# Substitutions in a nanobody against Parapedobacter asparagine synthase

The starting design was a 126-residue nanobody (VHH), modelled against a patch of helix, strand and loop on the glutamine-hydrolysing asparagine synthase of Parapedobacter. All structures and binding effects here were computed; none were measured.

Target sequence: MMRMYEVKDRLVTSALFWWYRITNREEAAILQIKTDQLTYLATPDLLNLYRAAKQVEQAQVAGMFIEAGCALGGSAIAIGKAKAKQRAFRIYDAFGMIPAPSDKDEADVHARYDEIKAGKSKGLGGNTYYGYTENLQDVVTSNLAKYGIPIQDNNIRLIKGYFEDTLYITEPVALAHIDCDWYASVMSCLIQIEPNLSPGGKIIFDDYVEWSGCRNAVDEYFSDKDGYVFTRVGRKLHVSKTLR

Starting nanobody: QVQLQESGGGLVQAGGSLRLSCAASGRTDSLLFMGWYRQAPGKEREFVATIIFSGKTGYADSVKGRFTISRDNAKNTVYLQMNSLKPEDTAVYYCAAGNRIRGLRADPDISEVDYWGQGTQVTVSS

Predicted starting complex, target first:
């Protein structure tokens, strides 16, 4: 049986899907991601992610797209559908159990980790929580292909491992979606991504509102940085690098 | 979307104190900052104080040391404690809020304010 927030979100998605099938076919395709239960993002946040990626693509901002933390691949599909076919897109995930939080994370993060570690976390629509899925990388690859963006033809790479071990950036970045919860993970992403972010580029933080680890890492990292505009777009934080 | 309601204005003698409140309702989870601006007769609206989501505060030079901004997250309310009031502090005080800011410093430009209250009059007599 679906949880109350899942029932409410499903009803909102159905109404929006009907309106978008009439008025905007590209965004109607993005709503299918919710119908297929591939993301924990609320419908407005999923659409805003797609729109942000589309805007960065349309502005021809130099660099690759990055997703750090992709779960079942729903957000990766939204980003992949927004990008030009040949724009590089790298998807970084543990593709399995997440790392333990650190002393820099607060009680909210530690309580959530303890729930996950104990096997008590529940998946979308009563399914297995994605962190317990043995072949998650293959599942995400298959989901991308089902949406018409097979990784082989669309310059997409899935990179398995903890960000501290795998996420090393030496190329320009146009867009990064950081959905990795904990302080150390978010900080590892920022140290590599922000120095390479192109003018007009954007970093989107999924968990700034919800998790103290993400919030503390972002606030600390950007405390002395100029040249950025911070915007709350729904429940997400968008950080845009000014053109000069 | 977000509604801001000020209270606590009034008449006070120079050297006195006053505490303003601003209650926010609606989609308050989208706010990056709340703060206070003021407008004296014949003058432009000017920055007084802000508090951003992280808890950092900022003040105009003319009020530093005399005014304190604080926040009650449970009530979605910010307060402006105004001490050692001067006749120059006479103005309509507006609660302000926004969901975008340049830098995570507590100094938003007036053009970054998305929501305004209706204002509350503060009058400081000599």
């Amino acid at each position: 049986m679906m949880r109350m927030y899942e029932v409410k979100d499903r009803l909102v998605t159905s109404a929006l899907f009907w309106w978008y099938r009439i008025t905007n076919r590209e965004e109607a395709a993005i709503l299918q991601i919710k119908t297929d239960q591939l993301t924990y993002l609320a419908t407005p946040d999923l659409l805003n992610l797609y729109r942000a990626a589309k805007q960065v693509e349309q502005a021809q901002v130099a660099g690759m797209f990055i997703e750090a933390g992709c779960a079942l691949g729903g957000s990766a599909i939204a980003i992949g559908k927004a990008k030009a076919k040949q724009r590089a897109f790298r998807i970084y995930d543990a593709f399995g159990m997440i790392p333990a939080p650190s002393d820099k994370d607060e009680a909210d993060v530690h309580a959530r980790y303890d729930e996950i570690k104990a096997g008590k976390s529940k998946g979308l629509g009563g399914n297995t929580y994605y962190g317990y899925t043995e072949n998650l990388q293959d599942v995400v690859t298959s989901n991308l292909a089902k949406y018409g963006i097979p990784i082989q033809d669309n310059n997409i790479r899935l990179i398995k491992g903890y960000f501290e071990d795998t996420l090393y950036i030496t190329e320009p970045v146009a867009l990064a979606h950081i959905d990795c919860d904990w302080y150390a993970s978010v900080m590892s992403c920022l140290i590599q991504i922000e120095p390479n972010l192109s003018p007009g580029g954007k970093i989107i933080f999924d968990d700034y509102v919800e998790w103290s680890g993400c919030r503390n890492a972002v606030d600390e990292y950007f405390s002395d940085k100029d040249g950025y505009v911070f915007t709350r777009v729904g429940r997400k934080l968008h950080v845009s690098k000014t053109l000069r | 979307q977000v509604q801001l309601q000020e209270s606590g204005g009034g008449l006070v003698q120079a050297g006195g104190s006053l505490r303003l409140s601003c209650a926010a309702s609606g989609r308050t989870d989208s706010l990056l900052f709340m703060g206070w601006y003021r407008q004296a007769p014949g003058k432009e609206r000017e920055f007084v104080a802000t508090i951003i989501f992280s808890g950092k505060t900022g003040y105009a030079d003319s009020v530093k040391g005399r005014f304190t901004i604080s926040r009650d997250n449970a009530k979605n309310t910010v307060y402006l404690q105004m001490n050692s009031l001067k006749p120059e502090d006479t103005a309509v005080y507006y609660c302000a809020a926004g969901n975008r800011i340049r830098g995570l410093r507590a100094d938003p430009d007036i053009s970054e304010v998305d929501y305004w209250g209706q204002g509350t009059q503060v009058t400081v007599s000599s």

Much of the starting interface ran through the binder's backbone. In CDR3, N99, I101 and G103 formed main-chain hydrogen bonds with target strand residues R232, F230 and Y228, respectively. In CDR1, the backbones of D29 and L31 also bonded to R232.

Among the binder's side chains, L32 lay against target F230, T231, R232 and L237, F53 against Y208, and L104 against D219 and F230. Binder R100 and R102 rested on T231 and V229, and R105 formed a salt bridge with D226. Throughout, residues numbered above 200 are the target's, and "the parent" is the best design at that point.

## Trial 1: S54N

With S54N, the binder was predicted to bind equally well. In CDR2, S54 had only grazed target D219, whereas asparagine packed against it and made a hydrogen bond. Binder L104 also picked up contact with F222. A new hydrogen bond may do little more than replace bonds to water, which could explain the tie. The parent kept S54.

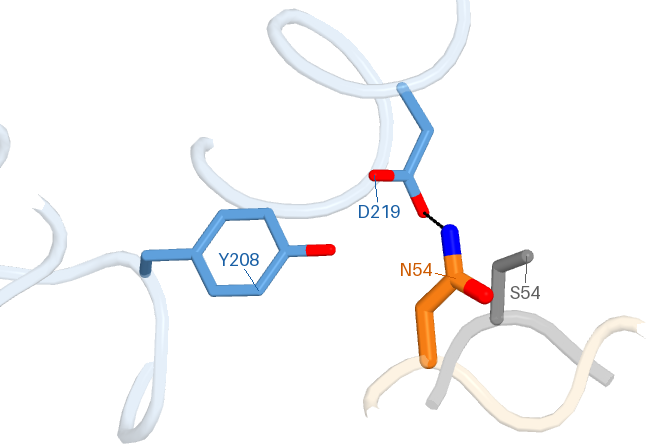
S54N beside target Y208 and D219, with the old side chain gray, the new one orange and target residues blue. These views use one predicted model apiece and draw its polar contacts as dashes; a bond that most other predictions lack is treated as absent in the text.

## Trial 2: S54W

All told, the S54W variant was computed to bind no differently. Tryptophan exchanged the faint D219 contact for packing against target Y208 and R215. Since serine, asparagine and tryptophan fared alike, this position seemed to have room to spare but little influence. The substitution was dropped.

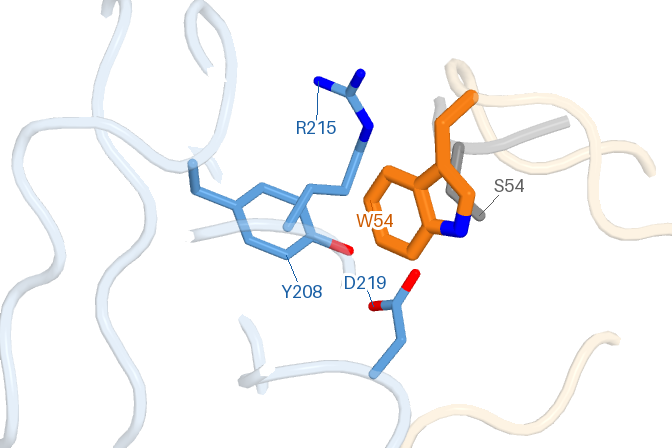
S54W with target Y208, R215 and D219, the old binder overlaid on the new pose.

## Trial 3: R105H

R105H was flagged as a possible no-op for predicted affinity. The salt bridge from CDR3 to target D226 became a hydrogen bond from histidine. Either that bond compensated or the charge pair had been worth little. The parent was unchanged.

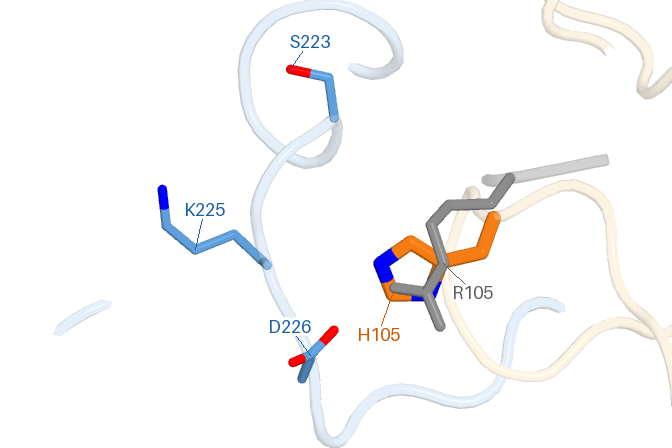
R105H near target S223, K225 and D226.

## Trial 4: L32F

When L32F was made, the binder was predicted to bind better. This CDR1 residue met the same target partners before and after: F230, T231, R232 and L237. A larger, flatter ring plausibly covered that partly hydrophobic strand surface more completely than leucine had. L32F was carried forward.

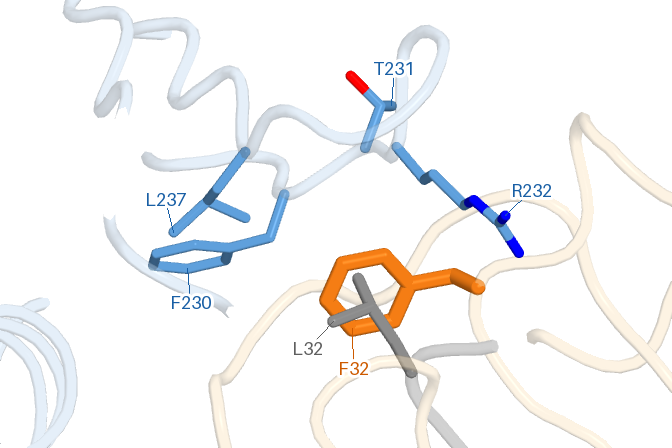
L32F among target F230, T231, R232 and L237.

## Trial 5: N99S

Overall, the N99S variant was expected to bind about as well as its parent. In the model containing F32, binder N99 only brushed target F230, T231 and R232. Serine recovered the main-chain hydrogen bond to R232 seen at the start, but that was apparently too little to matter, and N99 stayed.

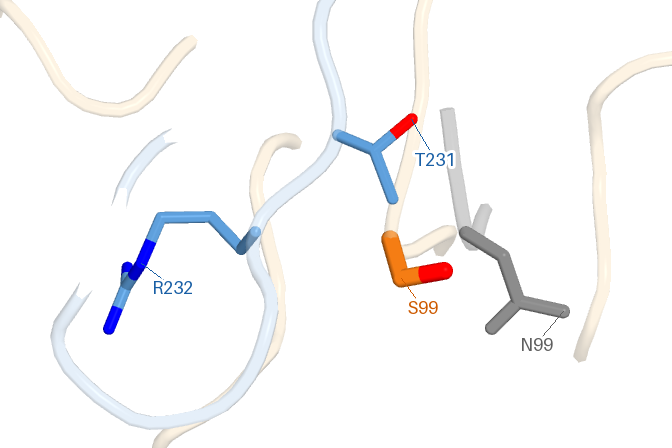
N99S next to target T231 and R232.

## Trial 6: R100I

The prediction flagged R100I for a possible affinity loss. In the parent, this CDR3 arginine lay against target V229; isoleucine made only glancing contact with V229, F230 and T231. A hydrophobic residue beside a valine sounds attractive, but branching close to the backbone may have prevented a close fit. R100 was retained.

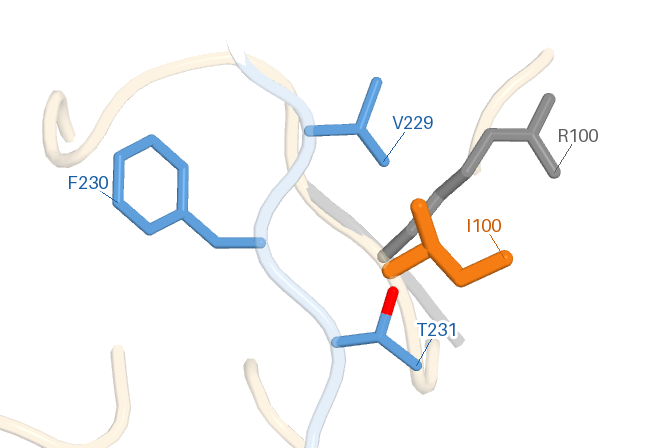
R100I alongside target V229, F230 and T231.

## Trial 7: S30T

With S30T in place, modelled binding was about the same. Both serine and threonine sat in CDR1 at the fringe of target R232, so the extra methyl group seemed to find nothing useful to cover. The substitution was not kept.

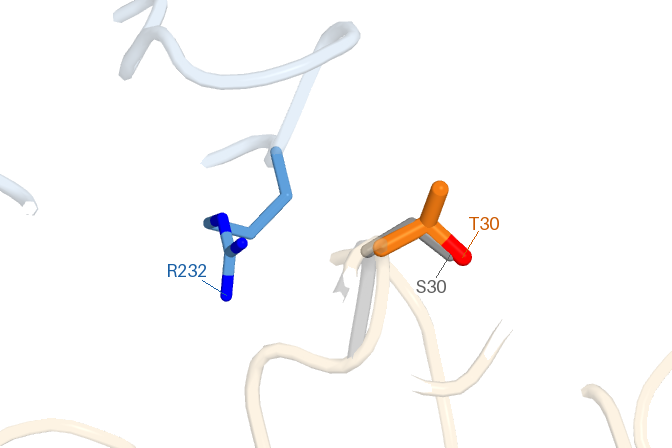
S30T and target R232, with the old binder superimposed on the new pose.

## Trial 8: R100D

All told, the R100D variant was predicted to bind no differently. Aspartate kept the contact with target V229 and added T231. Because charge reversal was tolerated and isoleucine was not, shape or polarity probably mattered more here than positive charge. The parent kept arginine.

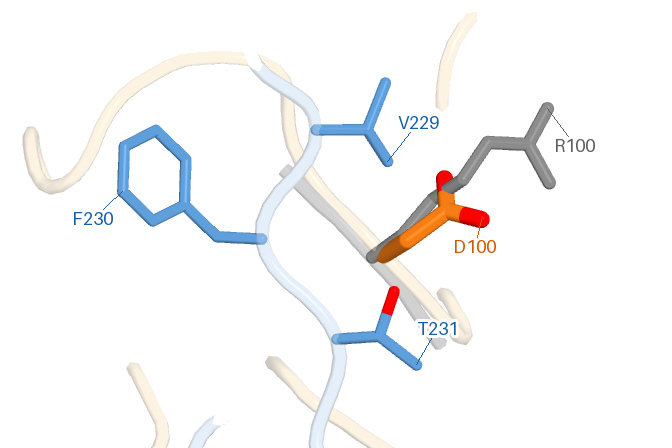
R100D alongside target V229, F230 and T231.

## Trial 9: R105G

R105G came back as possibly neutral for computed affinity. In this parent, R105 no longer held a consistent contact with the target, and glycine made none either. Together with R105H, this suggested that the original D226 salt bridge was dispensable. R105G was not carried forward.

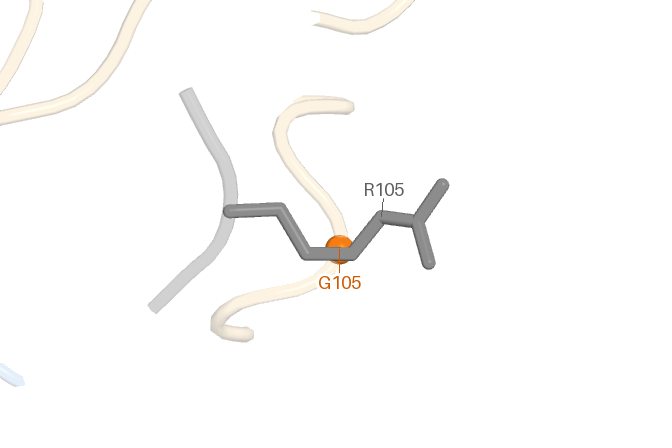
R105G, with no target residue near enough to draw.

## Trial 10: L104V

Once L104V was made, the binder was expected to bind worse. The CDR3 leucine had spanned target V218 in the helix and F230 in the strand. Valine kept F230 but met F222 and S223 in place of V218. The shorter side chain probably filled the space between helix and strand less well, and L104 stayed.

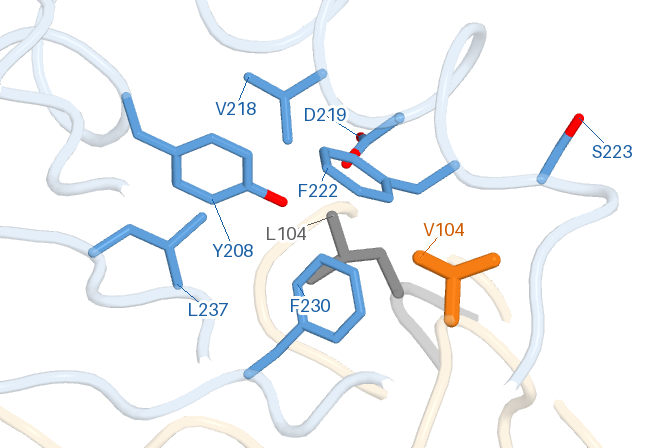
L104V amid target Y208, V218, D219, F222, S223, F230 and L237.

## Trial 11: L31K

On balance, the L31K variant was modelled as binding no differently. The backbone of binder L31 had hydrogen-bonded to target R232, while lysine brought a positive charge near that arginine. A flexible lysine can turn toward water, which may have softened any repulsion. The parent retained L31.

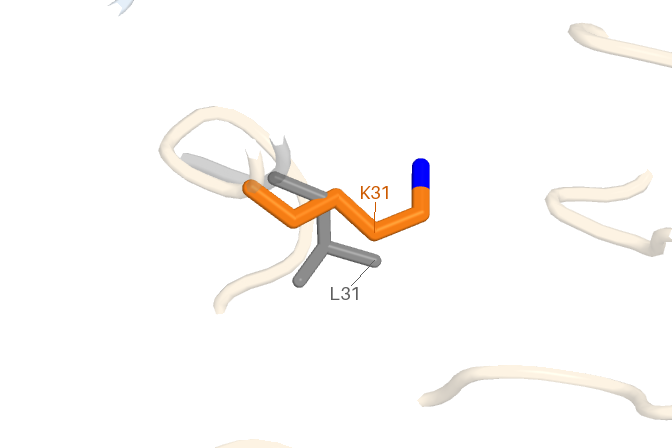
L31K, shown without target residues.

## Trial 12: L104D

L104D raised a flag for a possible loss of predicted affinity. Aspartate lay against target D219, F222 and F230, losing V218 and placing its negative charge close to that of D219. Repulsion may have contributed, but valine had also lost V218 and fared worse without any charge. Both results pointed to a need for leucine's hydrophobic reach, and L104 remained.

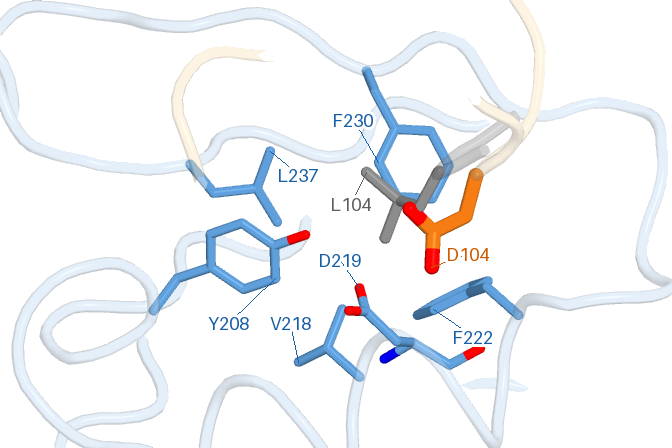
L104D amid target Y208, V218, D219, F222, F230 and L237.

## Trial 13: N99L

With N99L, the binder was predicted to bind better. Like asparagine, leucine only skimmed target F230, T231 and R232, so the contacts did not explain the gain. Leucine might have supported the CDR3 conformation in a way that asparagine and serine could not, though that is conjecture. N99L joined L32F in the parent.

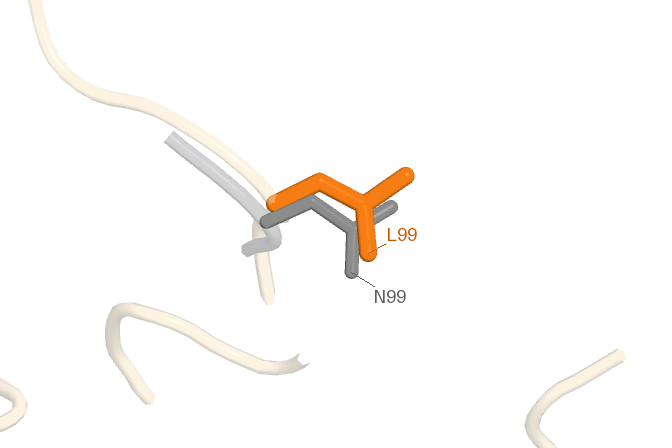
N99L, with no target residue close enough to appear.

## Trial 14: F53L

All told, the F53L variant was computed to bind more weakly. The CDR2 phenylalanine had rested against target Y208, V209, R232 and R235, of which leucine kept only Y208 and R232. Elsewhere, binder F32 lost its packing against R232, while R100 gained T231 and L104 gained D219. Hydrophobicity alone seemed insufficient without the ring's breadth across the target loops. F53 was kept.

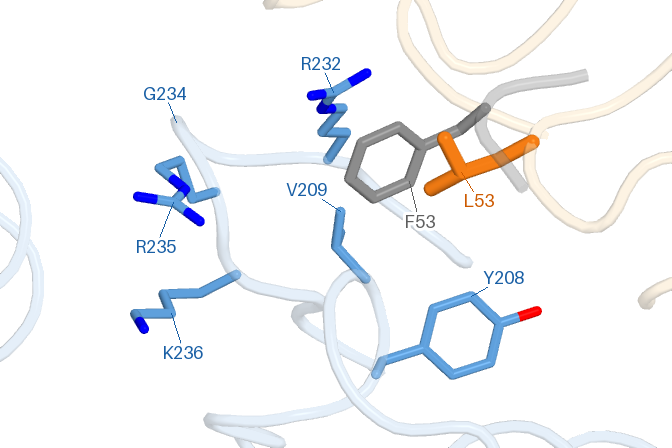
F53L facing target Y208, V209, R232, G234, R235 and K236.

## Trial 15: I101V

I101V was flagged for a possible gain in predicted affinity. Valine preserved the main-chain hydrogen bond from CDR3 to target F230 and also packed against that residue. Both side chains are beta-branched and suit an extended backbone, but the smaller one may have settled closer to the strand. I101V was added to the parent.

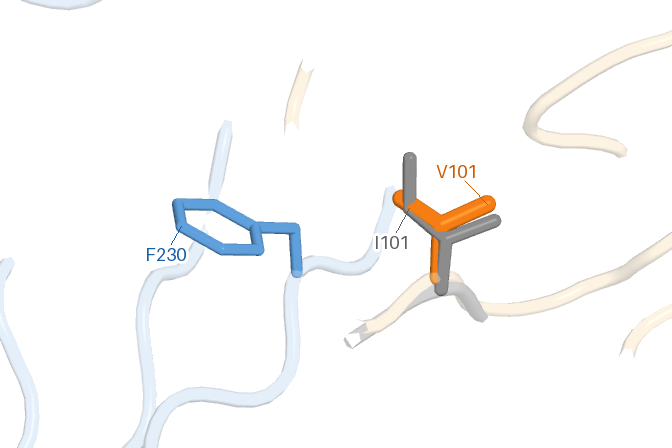
I101V beside target F230.

## Trial 16: F53E

When F53E was made, predicted binding became far worse. The parent's phenylalanine covered target Y208, V209, R232 and L237, but the variant could not be placed reliably on the target, leaving no new contacts to interpret. Removing the ring and putting a charge on a largely nonpolar surface was a likely cause, consistent with the milder loss from leucine. The parent kept F53.

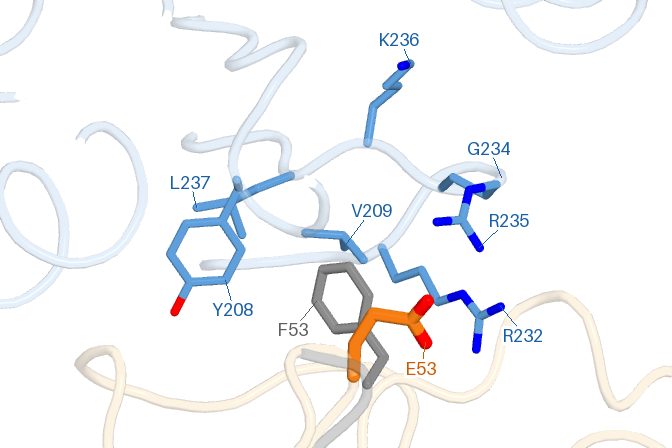
F53E overlaid on the earlier design's pose, with target Y208, V209, R232, G234, R235, K236 and L237.

## Trial 17: V101N

Overall, the V101N variant was predicted to bind more weakly. Asparagine held the main-chain bond to target F230 but lost the packing against it, although binder L104 gained contact with L237. Isoleucine, valine and asparagine all made that bond, so side-chain fit probably separated them. V101 stayed.

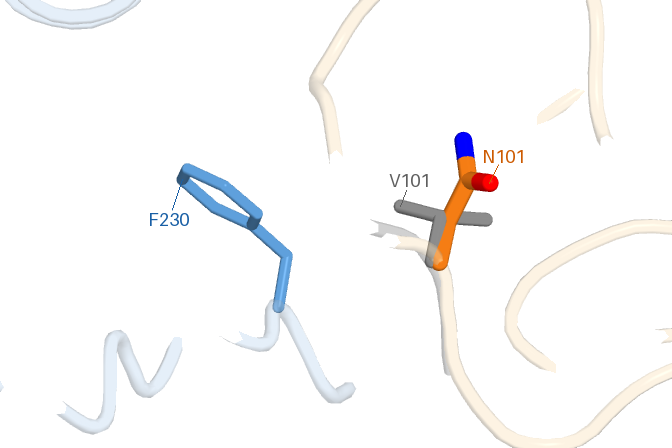
V101N beside target F230.

## The resulting design

The best design carried L32F, N99L and I101V. It was predicted to bind far better than the start, with a confidently modelled interface that also included binder S54 against target Y208 and a salt bridge from binder K56 to D219.

Final nanobody: QVQLQESGGGLVQAGGSLRLSCAASGRTDSLFFMGWYRQAPGKEREFVATIIFSGKTGYADSVKGRFTISRDNAKNTVYLQMNSLKPEDTAVYYCAAGLRVRGLRADPDISEVDYWGQGTQVTVSS

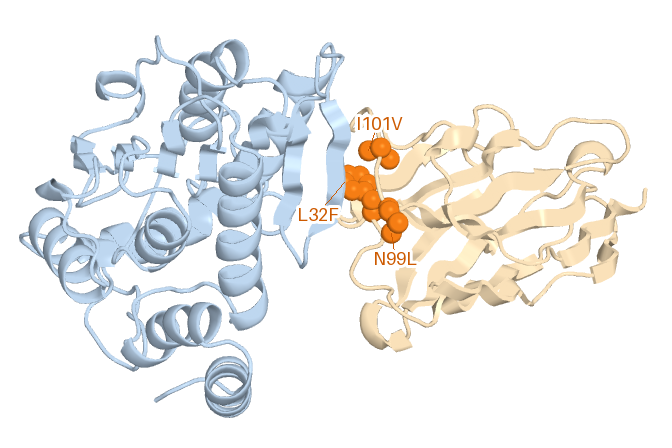
The final complex, with the target pale blue, the binder pale orange and side chains that differ from the start as orange spheres.

## What this target wants from a binder

The predictions favored close hydrophobic packing around backbone hydrogen bonds to target F230 and R232. On the binder, that meant phenylalanine at 32 over the strands, phenylalanine at 53 against Y208 and V209, a compact valine at 101 beside F230, and leucine at 104 reaching between V218 and F230. Leucine was also preferred at 99, for no reason evident in the contacts.

Binder positions 30, 31, 54 and 105 tolerated the substitutions tried, and extra hydrogen bonds at 54 or 99 brought no predicted benefit. The predictions argued against losing the ring at 53, especially to glutamate, and against valine or aspartate at 104, asparagine at 101 and isoleucine at 100.